# Tuning a minibinder against a PRC-barrel protein

The target was a PRC-barrel domain-containing protein from Sphingopyxis: MRTIMLAALSATLLAACSDANEAAEDRLEKSAETSASVAGPVPAAFGLSEAELLNADIVGAEGKEVGDVAQVLRASDGKVDRLLVEVEGSNPDRYVELPILGLRTVVNGDDTDLATSLTRADLMAMPEVPLPKA

The starting design was a 92-residue minibinder: NESEKKLKKLLKLIVYLGKKAGMPEEMIDKLIKDYKEGKEESVFAGIYIALSYIKAYRDKLEKQGESAEVKEYDKKVDEINELLIELEEENQ

This is the structural model for those sequences.
């Protein structure tokens, strides 16, 4: 019984941490979508609305996806100056703030993506942004 | 040659602010080495990584209520951004 309780506590603790991370990511997604809805179709950066930026992939020099835009971030003067990016293939999920300087638009069918000269390793070298807790 | 002066000025600002922002010393050393070796693409990658550190530190100072220091940081960040825009226009 004592061994079973310890195993159950360990499993519950791992499940609780996983649920908390998913909840934080869900809140981030909802917050970004709300901001985009409030901003509307007004261009935010690169002639793209916040919604269009949230739909964009970050693609590297080889055309491979290196990250996804998770949030559009603005400086104190209200201008978009960086993006919160989830680094492709990171485990656990790693979020970094990517400056918009040096990004270029790339039309990909009906979508517009953002090209960077940075590699995935370069993004991983940036400071990790912890997701806000409830 | 004008671009070289701007790039050198930019790197001085980046190294100065990057050190204050806690950018790892080995990343700063790599940036300086790449500049001396003429590895332009790697230099710009290092600059954008440094900007991420600089902005994170600036936001930390703002949350701590260090408004005078934030104002000084914002002036230098604006100068960095202007140099980057000018360099991008010159490299068209």
């Amino acid at each position: 019984m004592r061994t079973i309780m310890l195993a159950a506590l360990s499993a519950t603790l791992l499940a609780a941490c996983s649920d908390a991370n998913e909840a934080a990511e869900d809140r981030l997604e909802k917050s970004a979508e709300t901001s985009a809805s409030v901003a509307g179709p007004v261009p935010a950066a690169f002639g793209l609305s916040e919604a269009e930026l949230l739909n964009a992939d970050i693609v590297g020099a080889e055309g491979k996806e290196v990250g996804d835009v998770a949030q559009v971030l603005r400086a104190s003067d209200g201008k978009v100056d960086r993006l919160l990016v989830e680094v492709e293939g990171s485990n656990p999920d790693r979020y970094v703030e990517l400056p918009i300087l040096g990004l270029r638009t790339v039309v990909n069918g009906d979508d517009t993506d953002l090209a960077t000269s940075l590699t995935r390793a370069d993004l991983m070298a940036m400071p990790e942004v912890p997701l806000p807790k409830a | 040659n004008e671009s070289e002066k701007k790039l050198k000025k930019l790197l001085k600002l980046i190294v100065y602010l990057g050190k204050k922002a806690g950018m790892p010393e080995e990343m700063i050393d790599k940036l300086i080495k790449d500049y001396k070796e003429g590895k332009e693409e790697s230099v710009f990658a290092g600059i954008y990584i440094a900007l991420s550190y600089i902005k994170a530190y600036r936001d930390k100072l703002e949350k701590q209520g260090e408004s005078a220091e934030v104002k000084e940081y914002d002036k230098k960040v604006d100068e960095i951004n202007e140099l980057l825009i000018e360099l991008e226009e010159e490299n068209q």

The site combined a nonpolar surface, including target Pro99, Leu101, Leu118, Ala125, Met126 and Pro127, with the charged target residues Asp81, Arg82 and Glu97. The binder's third helix made most of the contacts, while its fourth covered target Leu101.

All structures and outcomes here are computed, and none was tested by experiment. Each variant was built from and compared with the working design, the best one up to that point.

## 1. Ile49→Leu

Ile49→Leu sharply reduced predicted binding. From the third helix, Ile49 had rested against target Asp122, Ala125 and Met126, but the leucine variant could not be placed reliably. Leucine has the same volume but branches farther from the backbone, so shape probably mattered here.

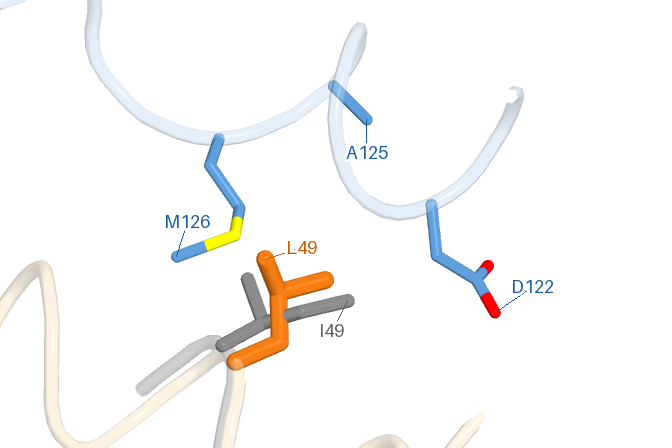
Ile49→Leu beside target Asp122, Ala125 and Met126, with the old side chain gray, the new one orange and target residues blue. Each close-up shows one of several predicted models, with close polar atoms joined by dashes; a bond that most other predictions lack is treated as absent in the text.

## 2. Arg58→Asn

The calculation strongly disfavored Arg58→Asn. Binder Arg58 had only grazed target Ser76, so the contacts do not explain why a defined binding mode was lost. Asparagine's poorer fit to helices may have unsettled the third helix.

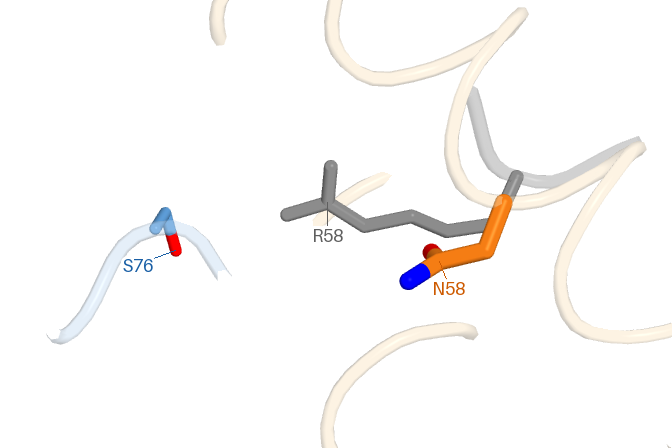
Arg58→Asn near target Ser76, overlaid on the earlier design's pose.

## 3. Ala45→Asn

With Ala45→Asn, the modelled interaction got stronger. This third-helix alanine had scarcely reached target Leu118 and Asp122. Asparagine packed against target Ser117 and Leu118 and hydrogen-bonded to both the backbone and side chain of that serine, plausibly explaining the gain. Binder Glu41 also met the serine, while Ile49 lost touch with target Ala125. This variant became the working design.

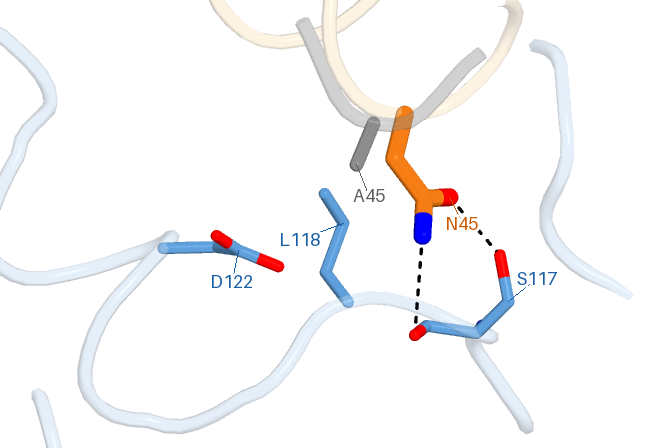
Ala45→Asn with target Ser117, Leu118 and Asp122.

## 4. Asn45→Ser + Tyr48→His + Tyr53→Lys + Asn81→Pro

Together, these substitutions were computed to be highly unfavorable, and no dependable complex emerged. Besides replacing the new asparagine, they altered Tyr48 against target Leu101 and Gly102, Tyr53 against target Ala125 and Pro127, and Asn81 against target Leu101. Proline may also have distorted the fourth helix, but no single cause was isolated.

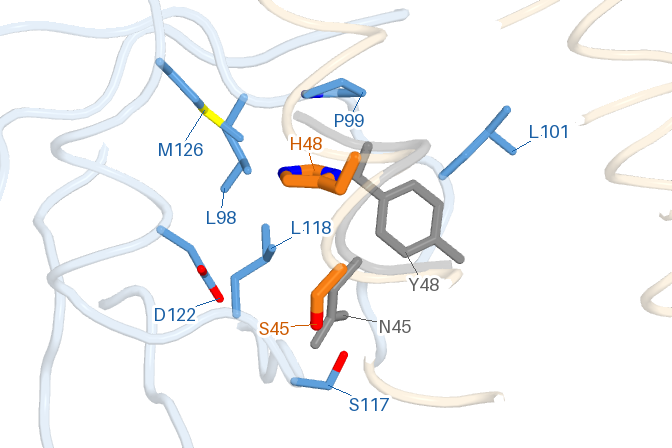
Tyr48→His + Asn45→Ser overlaid on the earlier pose, near target Pro99, Leu101, Ser117 and Leu118.

## 5. Ile49→Val

Predicted binding was essentially unchanged by Ile49→Val. Valine kept the contacts with target Asp122 and Met126 and traded target Leu118 for Ala125. Unlike leucine, it shares isoleucine's branch next to the backbone, which may be why it was tolerated. The working design kept isoleucine.

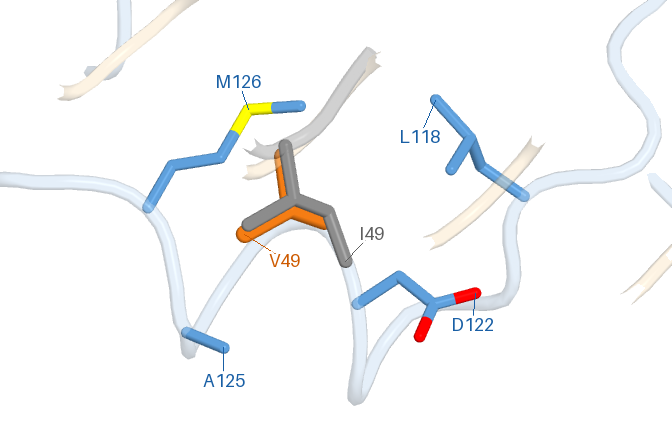
Ile49→Val among target Leu118, Asp122, Ala125 and Met126.

## 6. Leu84→Lys

Leu84→Lys made the modelled interaction much weaker. Leu84 had lain against target Leu101 from the fourth helix, and with lysine the binder's placement became uncertain. Bringing a charge into this nonpolar contact was probably costly.

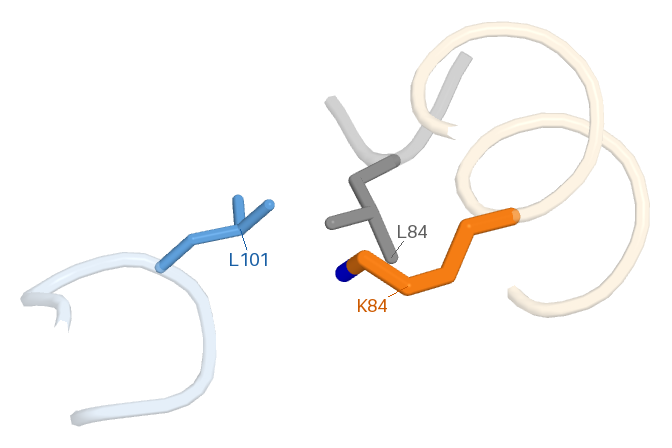
Leu84→Lys beside target Leu101.

## 7. Met27→Ile + Tyr48→Ser + Ile49→Leu + Tyr53→Phe

This combination was heavily disfavored by the calculation, leaving no trustworthy arrangement. Met27, on the second helix, had touched target Ala125, while the other three spanned a surface from target Leu101 to Pro127. Ile49→Leu had already been harmful alone, and losing the Tyr48 ring may have added to the cost.

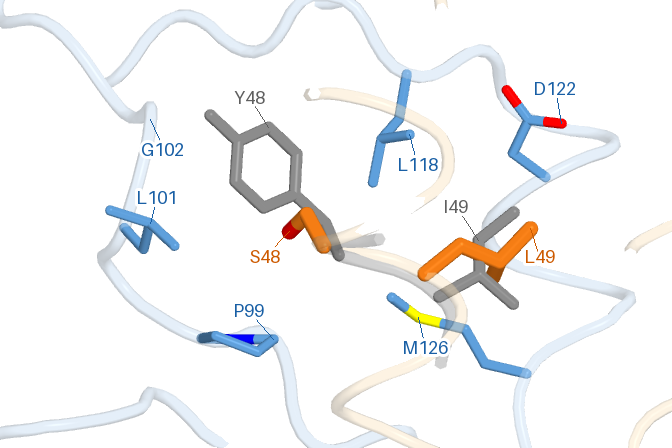
Tyr48→Ser + Ile49→Leu near target Leu101, Gly102, Leu118 and Met126.

## 8. Glu88→Arg

Glu88→Arg was computed to be roughly neutral and was not adopted. The fourth-helix glutamate had hydrogen-bonded to the backbone of target Gly102, which arginine merely brushed. That bond apparently added little, as is common where water can take its place.

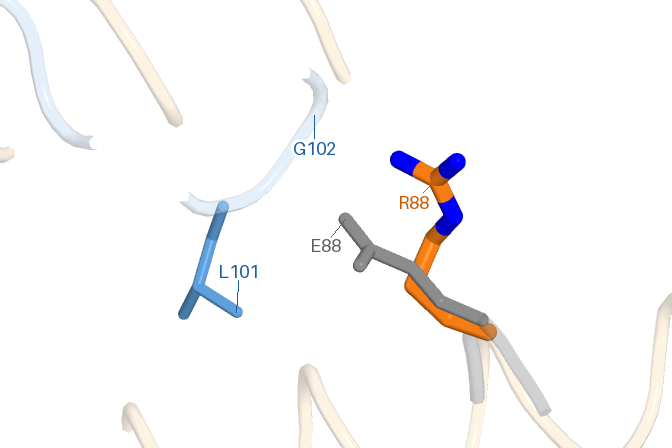
Glu88→Arg near target Leu101 and Gly102.

## 9. Ser52→Phe

Predicted binding fell steeply with Ser52→Phe. In the middle of the third helix, Ser52 had hydrogen-bonded to the backbone of target Glu97 and touched target Met126. A phenyl ring cannot make that bond and was probably too bulky, consistent with the lack of a well-defined complex.

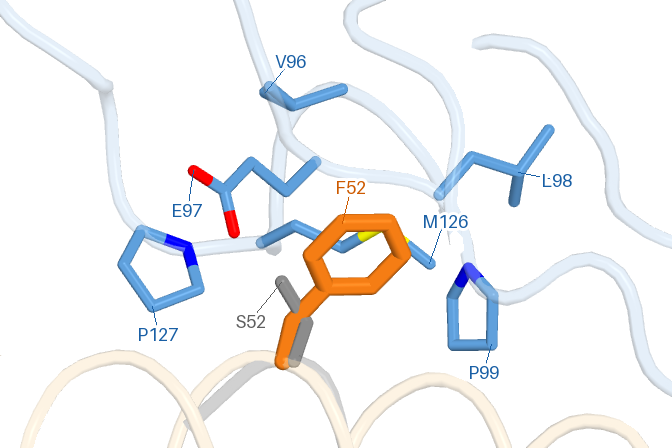
Ser52→Phe overlaid on the earlier pose, among target Glu97, Pro99, Met126 and Pro127.

## 10. Asn45→Gly

Asn45→Gly was computed to be very unfavorable. It removed the amide that had engaged target Ser117 and Leu118, and the binder no longer docked convincingly. Because alanine had supported a complex without that amide, glycine's flexibility may have further destabilized the helix.

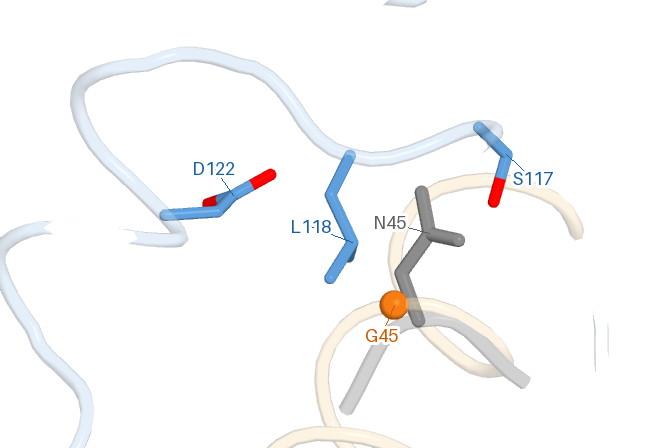
Asn45→Gly with target Ser117, Leu118 and Asp122.

## 11. Ile85→Gln

The modelled interaction got weaker with Ile85→Gln. Isoleucine had packed against target Leu101, whereas glutamine made no lasting contact. Like its fourth-helix neighbor Leu84, this position seemed to prefer a nonpolar side chain.

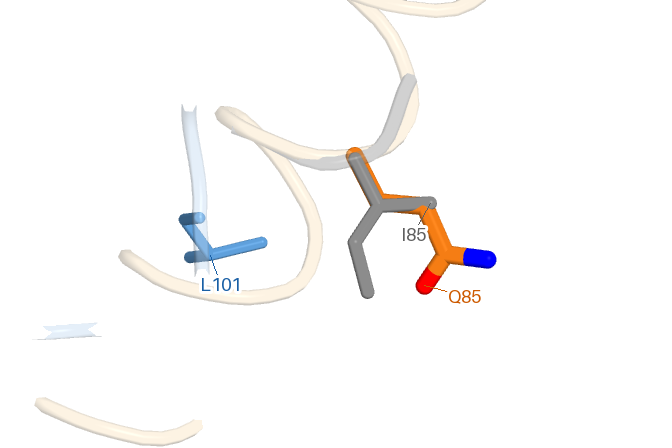
Ile85→Gln beside target Leu101.

## 12. Ala56→Met

Ala56→Met greatly improved predicted binding. From the third helix, alanine had reached only target Pro127, while methionine extended to target Val129 as well. Binder Ile49 also regained target Ala125. The long, flexible side chain probably buried nonpolar surface that had been left open, and it joined the working design.

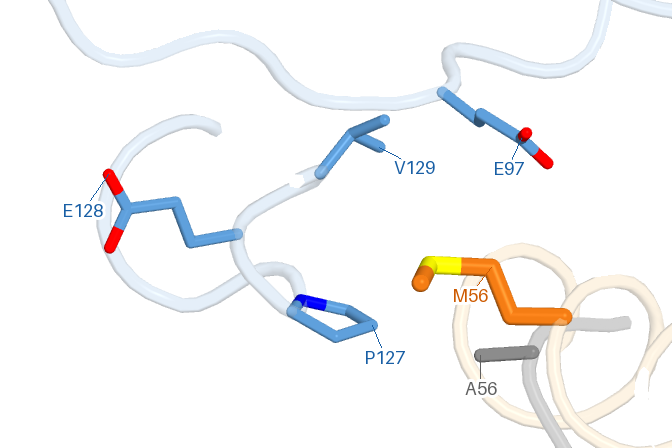
Ala56→Met near target Glu97, Pro127, Glu128 and Val129.

## 13. Leu51→Arg

Leu51→Arg was strongly disfavored by the calculation. The third-helix leucine had covered target Pro99, and with arginine no reliable binding mode was found. A proline ring offers nothing to pair with a charge, a likely reason for the loss.

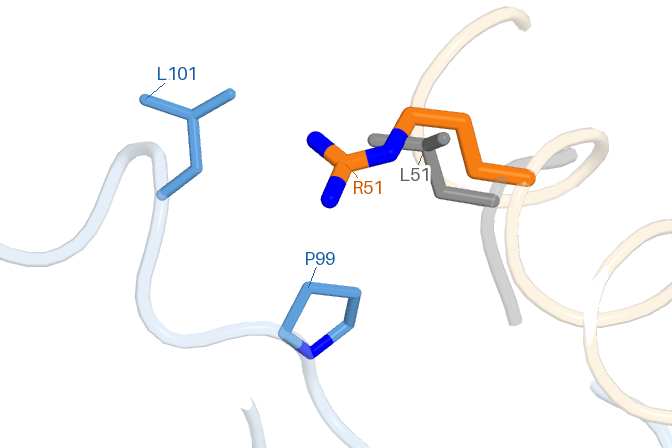
Leu51→Arg near target Pro99 and Leu101.

## 14. Tyr53→Trp

Tyr53→Trp left predicted binding about the same. Both side chains hydrogen-bonded to the backbone of target Ala125 and lay against target Pro127, suggesting that the indole NH could stand in for the hydroxyl. Tyrosine stayed in the working design.

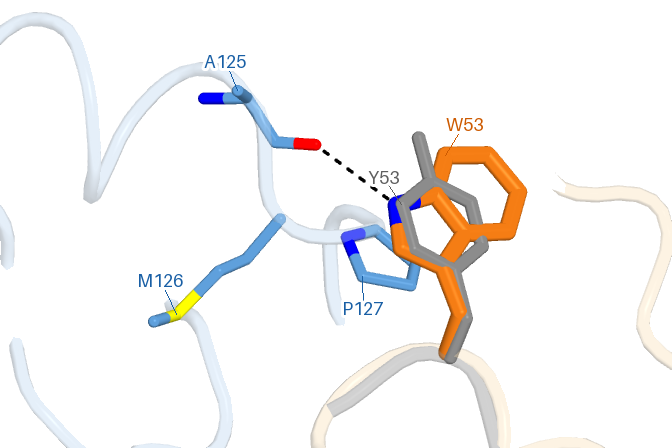
Tyr53→Trp with target Ala125, Met126 and Pro127.

## 15. Glu41→Ala + Leu51→Gln + Tyr53→Phe + Met56→Gln

The modelled interaction became far weaker with this set. Binder Ala41 no longer reached target Ser117, and Phe53 kept target Pro127 but lacked the bond to target Ala125. Binder Gln51 still met target Pro99, while Gln56 exchanged packing on target Val129 for a backbone hydrogen bond to target Glu128.

Elsewhere, Ile49 parted from target Ala125 and Lys55 lost its salt bridge to target Asp81. The new hydrogen bond apparently could not offset these losses, whose separate costs remain unknown.

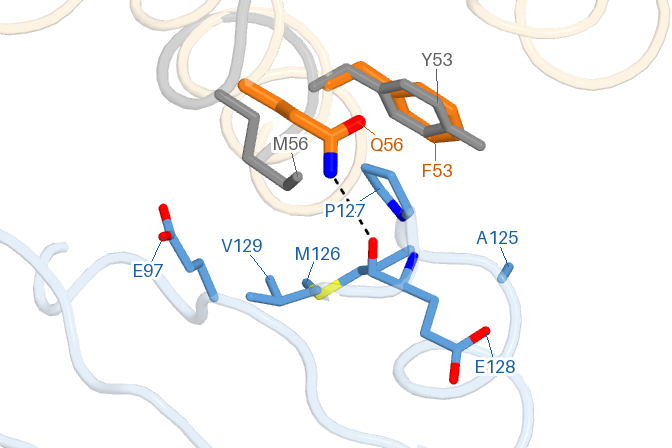
Met56→Gln + Tyr53→Phe near target Ala125, Pro127, Glu128 and Val129.

## 16. Ile49→Leu + Leu51→Ile + Tyr53→Phe + Leu84→Phe

Predicted binding was severely reduced by these substitutions. The original residues had contacted target Met126, Pro99, Pro127 and Leu101, among others, and the variant had no credible placement. Every replacement was nonpolar, so hydrophobicity alone seemed insufficient, although Ile49→Leu could account for much of the result.

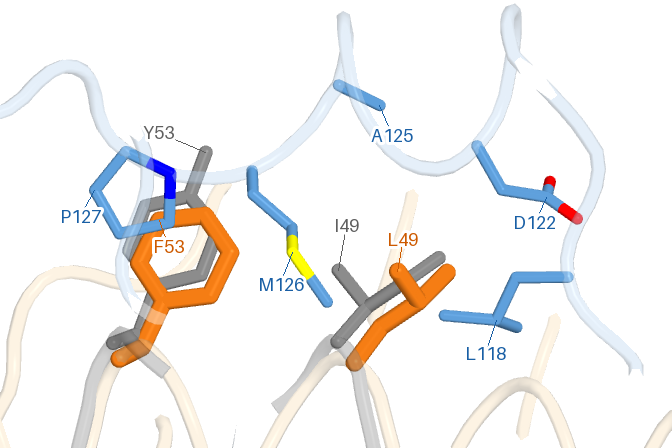
Ile49→Leu + Tyr53→Phe near target Asp122, Ala125, Met126 and Pro127.

## 17. Tyr16→Glu + Ile49→Val + Lys55→Phe + Glu66→Asp

The calculation favored this variant, and all four substitutions entered the working design. Binder positions 16, in the first helix, and 66, in a loop, made no persistent target contact before or after. Val49 kept isoleucine's partners.

Lys55 had formed a salt bridge with target Asp81 but also lay against the like-charged target Arg82. Phenylalanine packed on that arginine and on target Pro99, while binder Arg58 took over the salt bridge, itself coming close to target Arg82. This rearrangement is a plausible source of the gain, but Lys55→Phe was never tested alone.

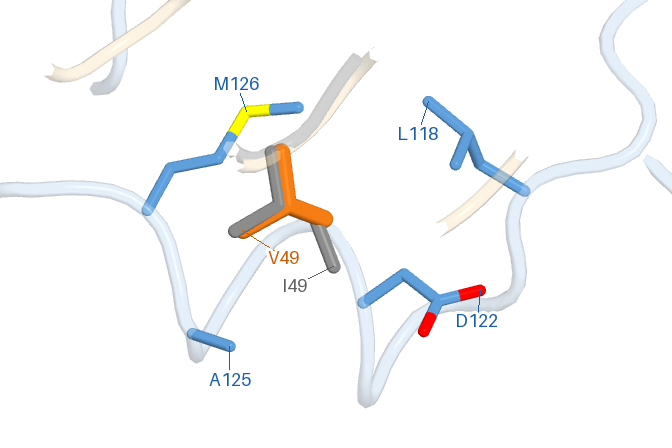
Ile49→Val with target Leu118, Asp122, Ala125 and Met126.

## 18. Ser52→Gly + Met56→Leu + Arg58→Pro + Leu84→Met

These substitutions were computed to be strongly unfavorable. Gly52 lacked the hydrogen bond to target Glu97, and Pro58 lacked the salt bridge to target Asp81. Leu56 kept target Pro127 and Val129 and added target Glu97, while Met84 still met target Leu101.

Unchanged binder residues also suffered: Asn45 lost its bond to the target Ser117 backbone, Val49 its contact with target Ala125, and Asp59 its salt bridge to target Arg82. Glycine and proline together may have deformed the third helix.

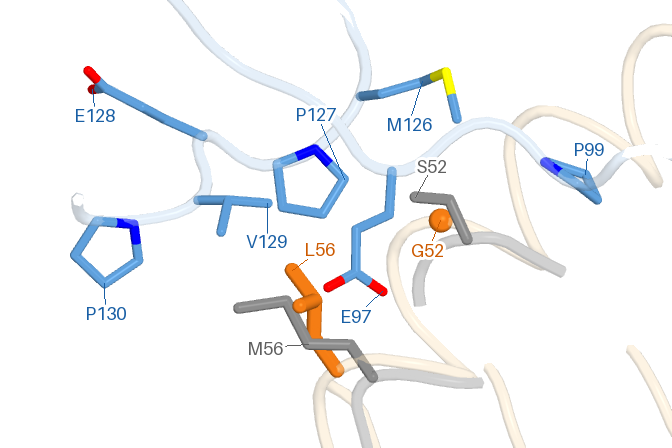
Met56→Leu + Ser52→Gly near target Glu97, Met126, Pro127 and Val129.

## The final design and what the target wants

Variant 17 was the best overall, with predicted binding greatly improved over the start. It carried Tyr16→Glu + Ala45→Asn + Ile49→Val + Lys55→Phe + Ala56→Met + Glu66→Asp.

Its sequence was: NESEKKLKKLLKLIVELGKKAGMPEEMIDKLIKDYKEGKEESVFNGIYVALSYIFMYRDKLEKQGDSAEVKEYDKKVDEINELLIELEEENQ

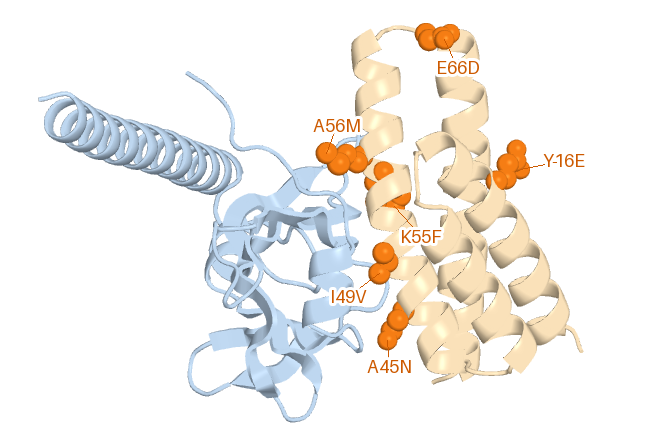
The final complex, with the target pale blue, the binder pale orange and side chains that differ from the start as orange spheres.

The predictions favor a third helix that combines close nonpolar packing with hydrogen bonds to the target's backbone. The clearest gains came from Asn45, bonding to target Ser117, and Met56, reaching target Pro127 and Val129. Between them, the binder is best served by isoleucine or valine at 49, a small serine at 52, and tyrosine or tryptophan at 53. Leu51 suits target Pro99, and Leu84 and Ile85 suit target Leu101. Arg58 is worth keeping, while the support for Tyr48 and Phe55 comes only from contacts and combined substitutions.

The predictions disfavor leucine at binder position 49, bulk at 52, and charged or polar replacements at 51, 84 and 85. Glycine and proline in the contacting helices also appear best avoided.